Tuning a minibinder against a Parcubacteria cysteine methyltransferase

Our target was a cysteine methyltransferase from the Parcubacteria group, possibly just one domain of it: MRDLFKEKVFQYVTSIPKGKVTSYGDIARAVGRPGAARAVGSILKRNPRPFDPSGSNRKAIPCHRVVRADRLIGGYNGPVGTKENLLKKEGVKIINGRVDTEHILNK

Our starting binder was a miniprotein of 92 residues: DEELLLLLEALWYSAEDLKEEMSKNFSDSEEGKKFLEMLKYLLAMLDKLEKGKISFSEFNRMMKKELGVDFSDPKEIEKFMDYMDKFWDQNQ

In silico complex, binder last:
Amino acid sequence: MRDLFKEKVFQYVTSIPKGKVTSYGDIARAVGRPGAARAVGSILKRNPRPFDPSGSNRKAIPCHRVVRADRLIGGYNGPVGTKENLLKKEGVKIINGRVDTEHILNK
Amino acid sequence: DEELLLLLEALWYSAEDLKEEMSKNFSDSEEGKKFLEMLKYLLAMLDKLEKGKISFSEFNRMMKKELGVDFSDPKEIEKFMDYMDKFWDQNQ
């Protein structure tokens, strides 16, 4: 029961290219469940294969590329600053904790 | 029905997140206490359903009786998810 939605979320997040971000709400809409942004956040909080600080694991699920609708970076399951460091390594511009709009996927 | 299963799964993850958040930021209000107990009940029943300890028919009978929500209707599940999010937003 609990694997179908989760798998769709992970598949979508895995497709987000380096240097781009999207929101929890955009993912929910993309997998056919608008209004399920909270569920998406819960799933990504429990991502079994996050990128490490080096950003080298090719099988990792890039949950660090998912931000809030207001582009605030938000939380990450890891040391403070890890999500921001991963995004900066990918060329993502961050100003006052917000991702610059040029990095929004499909924008 | 794949659509219904997706909605039930999304509902389950949303309820778990809200229960966790409510537990960290517990309200002393009577409404907050009732909401948290509702979440605990819902999650316990979903667990029983997943483990095969009750059928969907019995699960839905109890959901209609105790929560007033028909979980065989995708629109009612969506409305309930929206209700849960709005309740949380109003009580922060």
């Amino acid at each position: 029961m609990r694997d179908l939605f989760k798998e769709k979320v992970f598949q979508y997040v895995t497709s987000i290219p380096k240097g781009k971000v999207t929101s929890y709400g955009d993912i929910a809409r993309a997998v056919g469940r608008p209004g399920a942004a909270r569920a998406v956040g819960s799933i990504l909080k429990r991502n079994p294969r996050p990128f490490d600080p080096s950003g080298s694991n090719r099988k990792a699920i890039p949950c660090h590329r998912v931000v809030r609708a207001d582009r605030l970076i938000g939380g990450y399951n890891g040391p403070v600053g890890t999500k921001e460091n991963l995004l900066k390594k990918e060329g993502v511009k961050i100003i006052n904790g917000r991702v610059d709009t040029e990095h929004i996927l499909n924008k | 029905d794949e659509e219904l299963l997706l909605l039930l799964e999304a509902l389950w993850y949303s309820a778990e997140d809200l229960k966790e958040e409510m537990s960290k930021n517990f309200s002393d209000s009577e409404e907050g206490k009732k909401f948290l107990e509702m979440l605990k009940y819902l999650l316990a029943m979903l667990d029983k359903l997943e483990k095969g300890k009750i059928s969907f028919s019995e699960f839905n009978r109890m959901m209609k009786k105790e929560l007033g929500v028909d979980f065989s209707d995708p629109k009612e599940i969506e409305k309930f998810m929206d209700y849960m999010d709005k309740f949380w937003d109003q009580n922060q």

Everything said here about structure and binding came from a prediction model, and none of it from the laboratory.

The site had two sides. One included the target's N-terminus, M1 to K8, with the hydrophobic L4 and F5. The other ran from R33 to R46, where the small G35, A36 and A39 sat among the positive charges of R33, R38, K45 and R46. The binder laid helix 1 across both sides, with helices 2 and 4 at the edges. Each mutant was built on the best design so far, which we will call the template, and compared with it.

1. For M81H, predicted affinity was similar to the template's. The binder's M81, in helix 4, had rested against the target's A36. Histidine kept that contact and, being polar, added a hydrogen bond to the target's R33, while the binder's D89 picked up a salt bridge to R38. The extra contacts brought no clear advantage, so the starting design remained the template.

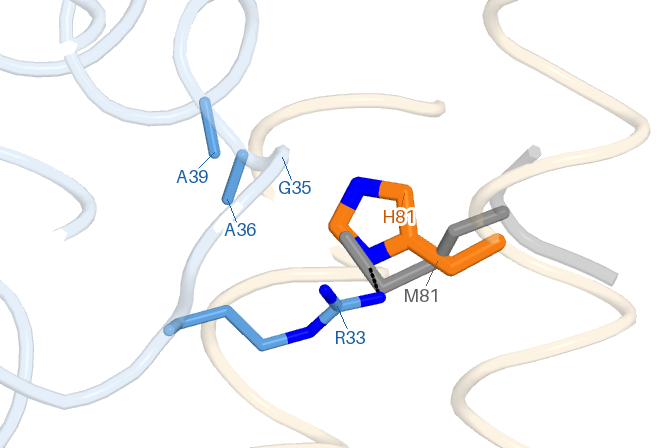
M81H near the target's R33, G35, A36 and A39, with the old side chain in gray, the new one in orange and target residues in blue. These views use one predicted model apiece and draw its polar contacts as dashes; some don't hold up in repeat predictions, and the text doesn't count them.

2. The model's output for E50R was unaltered binding. The binder's E50, in helix 2, had only grazed the target's R2, and arginine found no lasting partner. Some helix 1 contacts faded, while the binder's E16 gained a salt bridge to the target's R46. Reversing a charge so loosely involved seemed to matter little, and we kept the template.

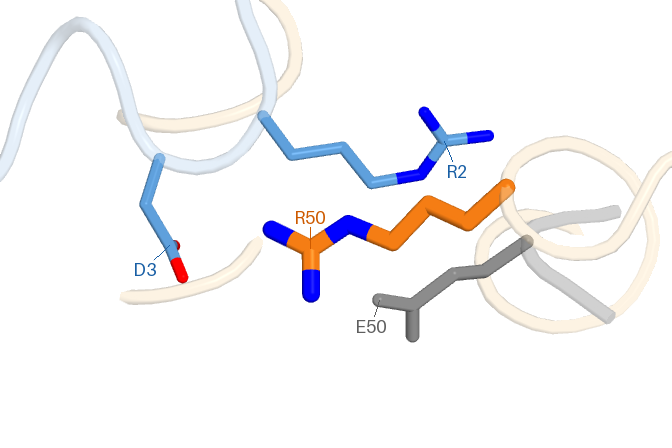
E50R shown with the target's R2 and D3.

3. Carrying W88Y, the binder was predicted to bind more strongly than the template. At this helix 4 position, both tryptophan and tyrosine merely brushed the target's R38. Around them, the binder's D89 gained a salt bridge to R38 and its S14 lost contact with that arginine. Perhaps the smaller ring let R38 settle against the acids of helix 4, but the same bridge had appeared with M81H to no benefit, so the contacts left the gain largely unexplained. W88Y was carried forward.

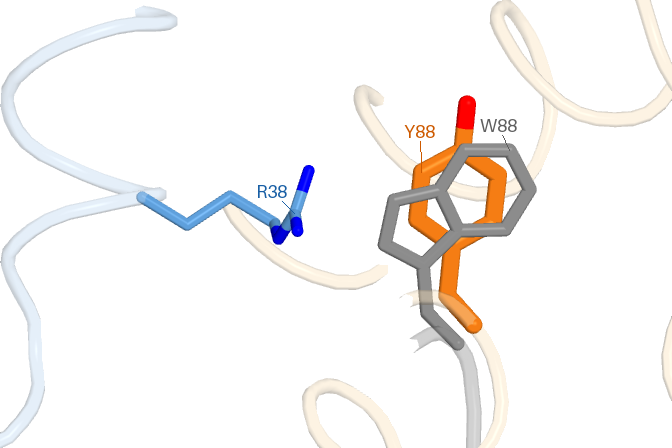
W88Y beside the target's R38.

4. What E21M did to predicted binding was reduce it sharply. In the template, the binder's E21 in helix 1 formed a salt bridge with the target's K45. Methionine, which has no charge to offer a lysine, made no stable contact. The binder's Y13 also came away from the target's S42, and S14 lost its hydrogen bond to the backbone of A39. That suggested the acid helped seat this stretch of helix against the positive surface, and we retained E21.

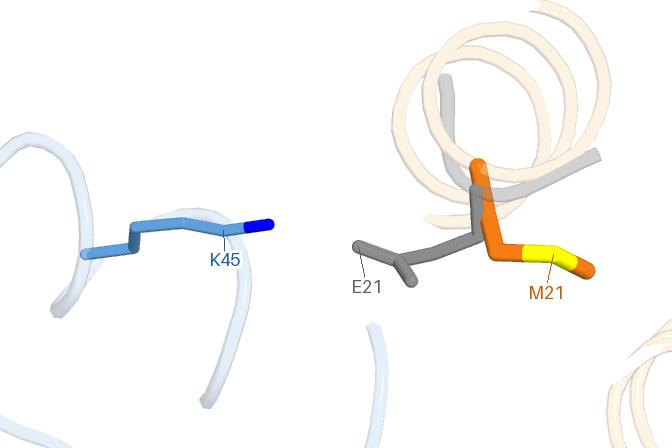
E21M with the target's K45.

5. For E9R, computed affinity stayed close to the template's. This may be surprising, because the binder's E9, in helix 1, accepted hydrogen bonds from the target's backbone at L4, F5 and K6, a classic arrangement for an acid at the start of a helix. However, it also sat near the like charge of the target's D3. Arginine gave up those bonds, bonded to the backbone of M1 and lay against D3, which the binder's Y13 now bonded to as well. Further along, the bridge from the binder's E21 to K45 was lost. Gains and losses may have cancelled, and the template stood.

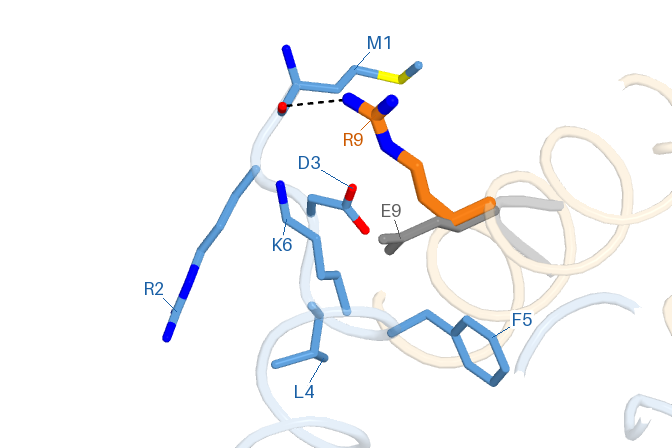
E9R alongside the target's residues M1 to K6.

6. The model's output for L7F+E16D+D85N was impaired binding. In helix 1, F7 lay against the target's R33 as leucine had, and D16 formed a salt bridge to R46 where E16 had held no steady contact. The binder's D47 gained a bridge to the target's R2, but E20 lost its own to R46. In helix 4, N85 reduced a salt bridge with R38 to a hydrogen bond. This mutant alone could not tell us which mutation was responsible, and none was kept.

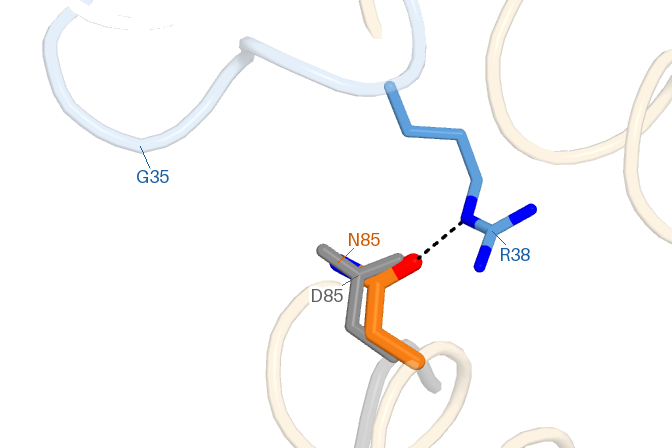
D85N with the target's G35 and R38.

7. Carrying E9D, the binder was expected to bind no differently from the template. The shorter acid still touched the target's F5 and still sat near D3, but it lost the backbone hydrogen bonds that glutamate made. Both arginine and aspartate had now dropped those bonds without a clear penalty, so they were apparently less important than they looked. We stayed with E9.

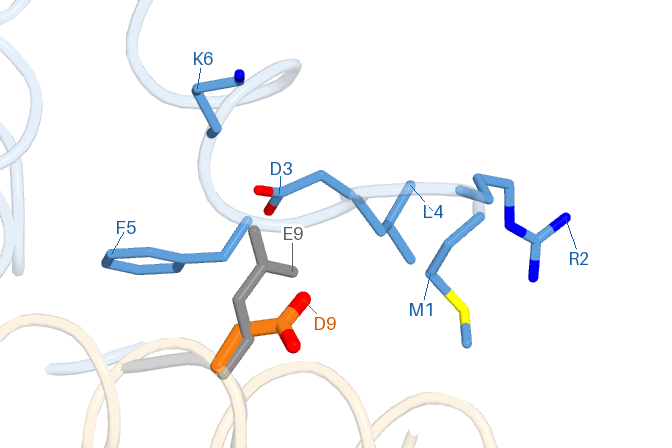
E9D shown against the target's M1 to K6.

8. What L6I did to modelled binding was improve it. This helix 1 residue sat against the target's L4, F5 and K8 both before and after the mutation, so there was no new partner to explain the result. Isoleucine is similarly hydrophobic but branches closer to the backbone, and that shape may have fitted the patch more snugly. L6I joined W88Y in the template.

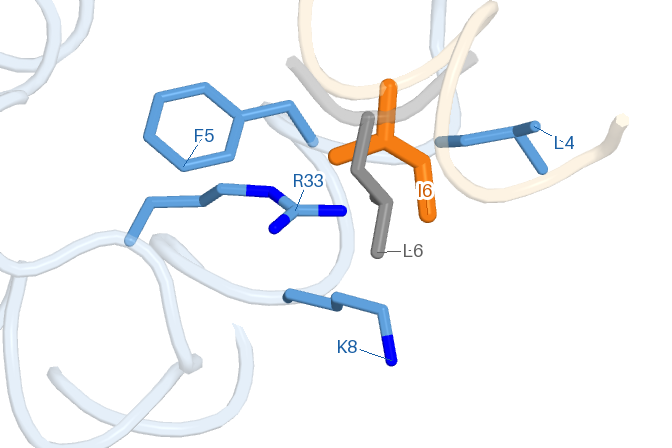
L6I among the target's L4, F5, K8 and R33.

9. For E16L, predicted affinity was higher than the template's. The binder's E16, in helix 1, had made only glancing contact with the target's R46, whereas leucine settled against it. The binder's W12, meanwhile, let go of the target's M1. An arginine has a hydrocarbon stem as well as a charged tip, and nonpolar contact with it was plausibly worth more than a poorly engaged acid. Leucine also favors helices. We carried E16L forward.

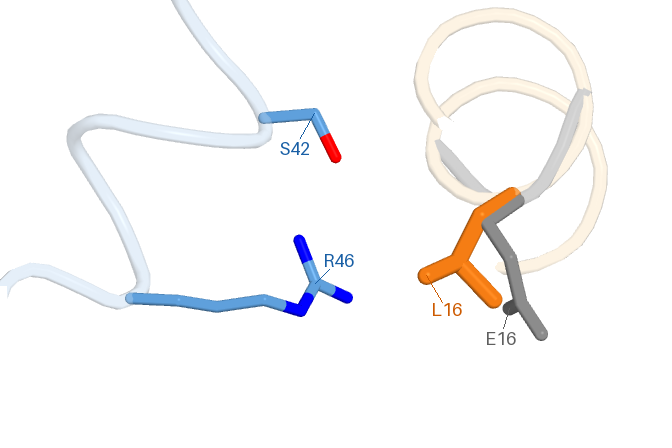
E16L near the target's S42 and R46.

10. The model's output for D85N, now on its own, was weaker binding. Once again the salt bridge from helix 4 to the target's R38 became a hydrogen bond, and this time the binder's M81 also lost touch with A36. Asparagine is nearly the same size as aspartate, which pointed to the missing charge as the cause. It may also have contributed to the decline in mutant 6. We kept D85.

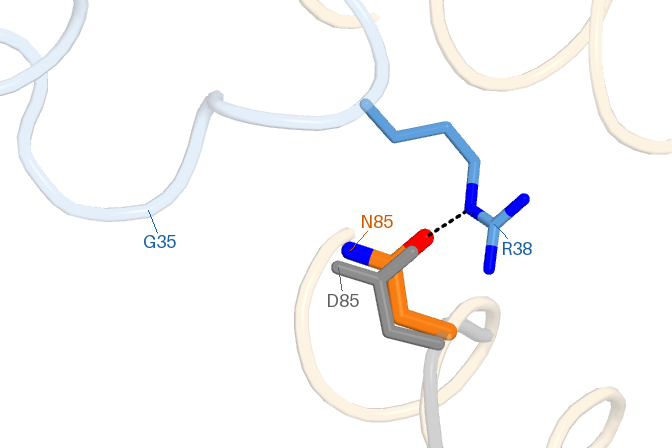
D85N beside the target's R38 and G35.

11. Carrying D17W, the binder was predicted to be weaker than the template. From helix 1, D17 had formed salt bridges with both R38 and K45 of the target. Tryptophan lay against R38 and S42 but could replace neither bridge, and the binder's K24 ended up near the like charge of K45. New contacts from the binder's D85 and Y88 to R38 evidently did not compensate. A position between two positive groups seemed to need charge more than bulk, and D17 stayed.

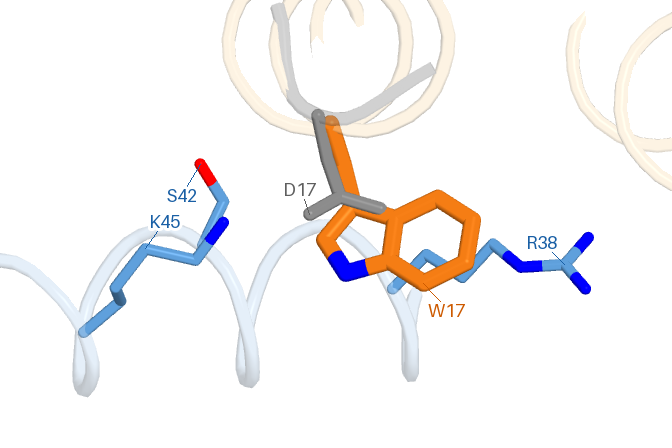
D17W with the target's R38, S42 and K45.

12. What S14A did to computed binding was essentially nothing. The hydroxyl of the binder's S14, in helix 1, had bonded to the backbone of the target's A39. Alanine lost that bond and rested against R38 instead. Either small residue appeared to serve, and the template was unchanged.

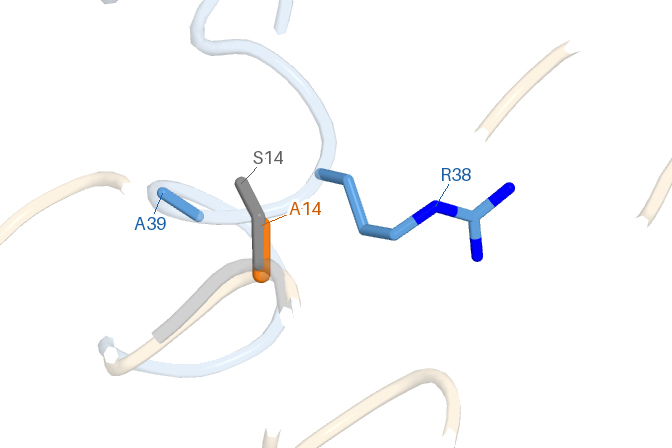
S14A next to the target's R38 and A39.

13. For A10I+E50D+M81H, predicted affinity rose above the template's. In helix 1, A10 had reached only the target's F5, while the larger isoleucine also reached R33, A36 and A39, spanning the two sides of the site. In helix 2, D50 touched the target's M1 and bonded to its backbone, where glutamate had hardly engaged. In helix 4, H81 only skimmed G35 and A36, and the binder's E78 lost a salt bridge to R33. Better filling by I10 was an attractive explanation, especially as M81H had been neutral on the starting design, but neither A10I nor E50D was tested alone. All three were carried forward together.

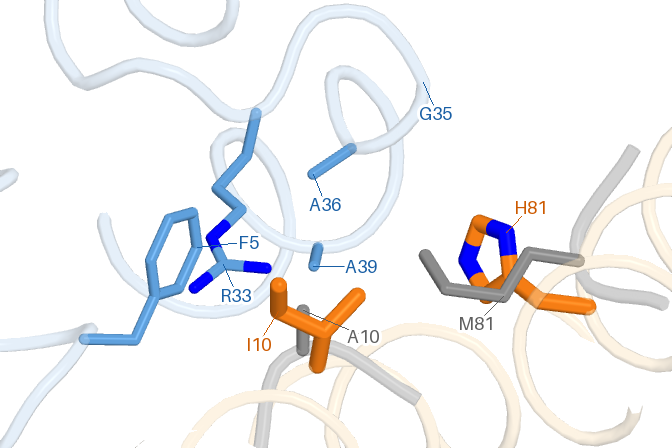
A10I and M81H with the target's F5, R33, G35, A36 and A39.

14. The model's output for L46I was unchanged binding. The binder's L46, in helix 2, had been at the very fringe of the target's M1, and isoleucine had no consistent target contact. With so little interface at stake, a conservative swap probably had little to alter. We left the leucine in place.

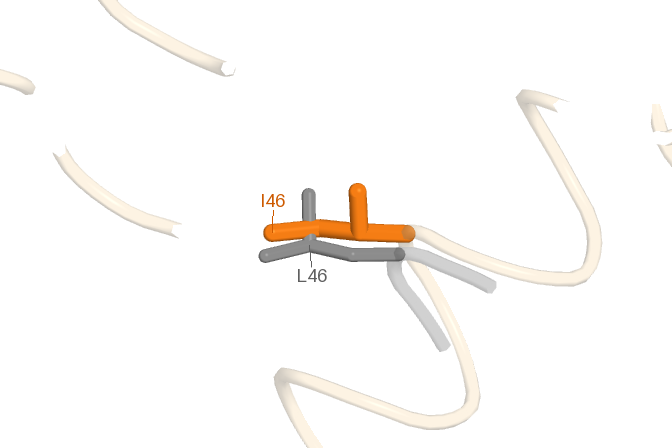
L46I, with no target residue close enough to be drawn.

15. Carrying D17R, the binder was predicted to be far weaker than the template. The model could not place it reliably on the target, so we had no new contacts to read. The mutation removed the acid that bridged the target's R38 and K45 and put a positive charge in its place. Repulsion on top of the lost bridges would explain why arginine fared worse than the neutral tryptophan had. D17 was retained.

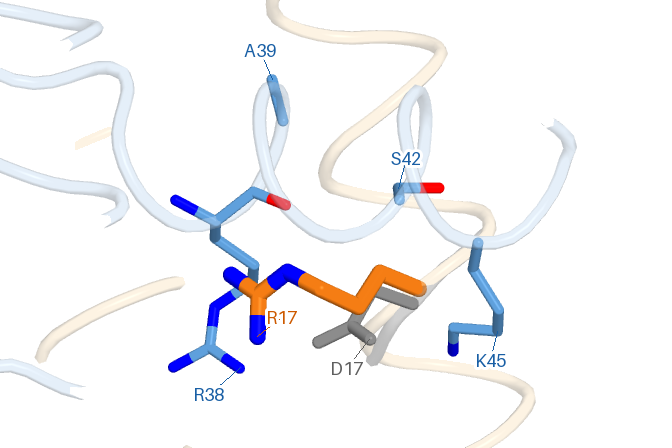
D17R laid onto the template's pose, with the target's R38, A39, S42 and K45.

16. What L18I did to predicted binding was next to nothing. Leucine and isoleucine at this helix 1 position both leaned on the target's R38, and the binder's Y88 also made contact with that arginine in the mutant. Either nonpolar shape seemed adequate, so we kept the template.

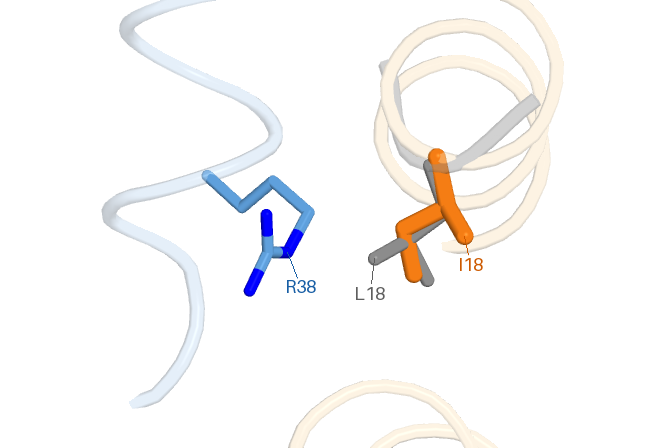
L18I against the target's R38.

The best design overall was therefore mutant 13, which carried L6I+A10I+E16L+E50D+M81H+W88Y. It was predicted to bind far better than the starting design, with a confidently modelled interface.

Its sequence was: DEELLILLEILWYSALDLKEEMSKNFSDSEEGKKFLEMLKYLLAMLDKLDKGKISFSEFNRMMKKELGVDFSDPKEIEKFHDYMDKFYDQNQ

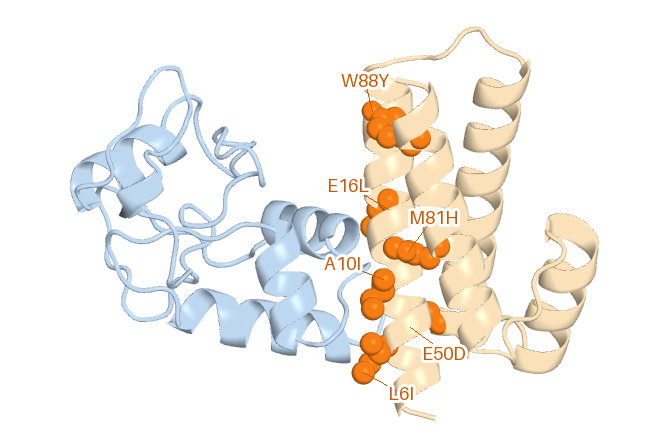
The whole final complex, with the target in pale blue, the binder in pale orange and the side chains that differ from the start as orange spheres.

So what did this target want? The predictions favored a helix with nonpolar side chains toward the target's L4 and F5 and acids toward its R38 and K45. On the nonpolar side, they favored isoleucine at binder position 6, and isoleucine at 10 as part of a combination with D50 and H81. Further along, they preferred leucine at 16 against the target's R46, and tyrosine over tryptophan at 88.

Among the acids, the binder's D17 and D85 were worth keeping, as was E21, even though its bridge to K45 was not evident in the final model. The binder's Y13, E20 and D89 also lined that interface but were never mutated. Positions 9, 14, 18 and 46 tolerated the replacements tried, and 50 and 81 each tolerated a lone mutation. What the predictions argued against was neutralizing the acids at 17, 21 or 85, and especially placing a positive charge at 17, between the target's R38 and K45.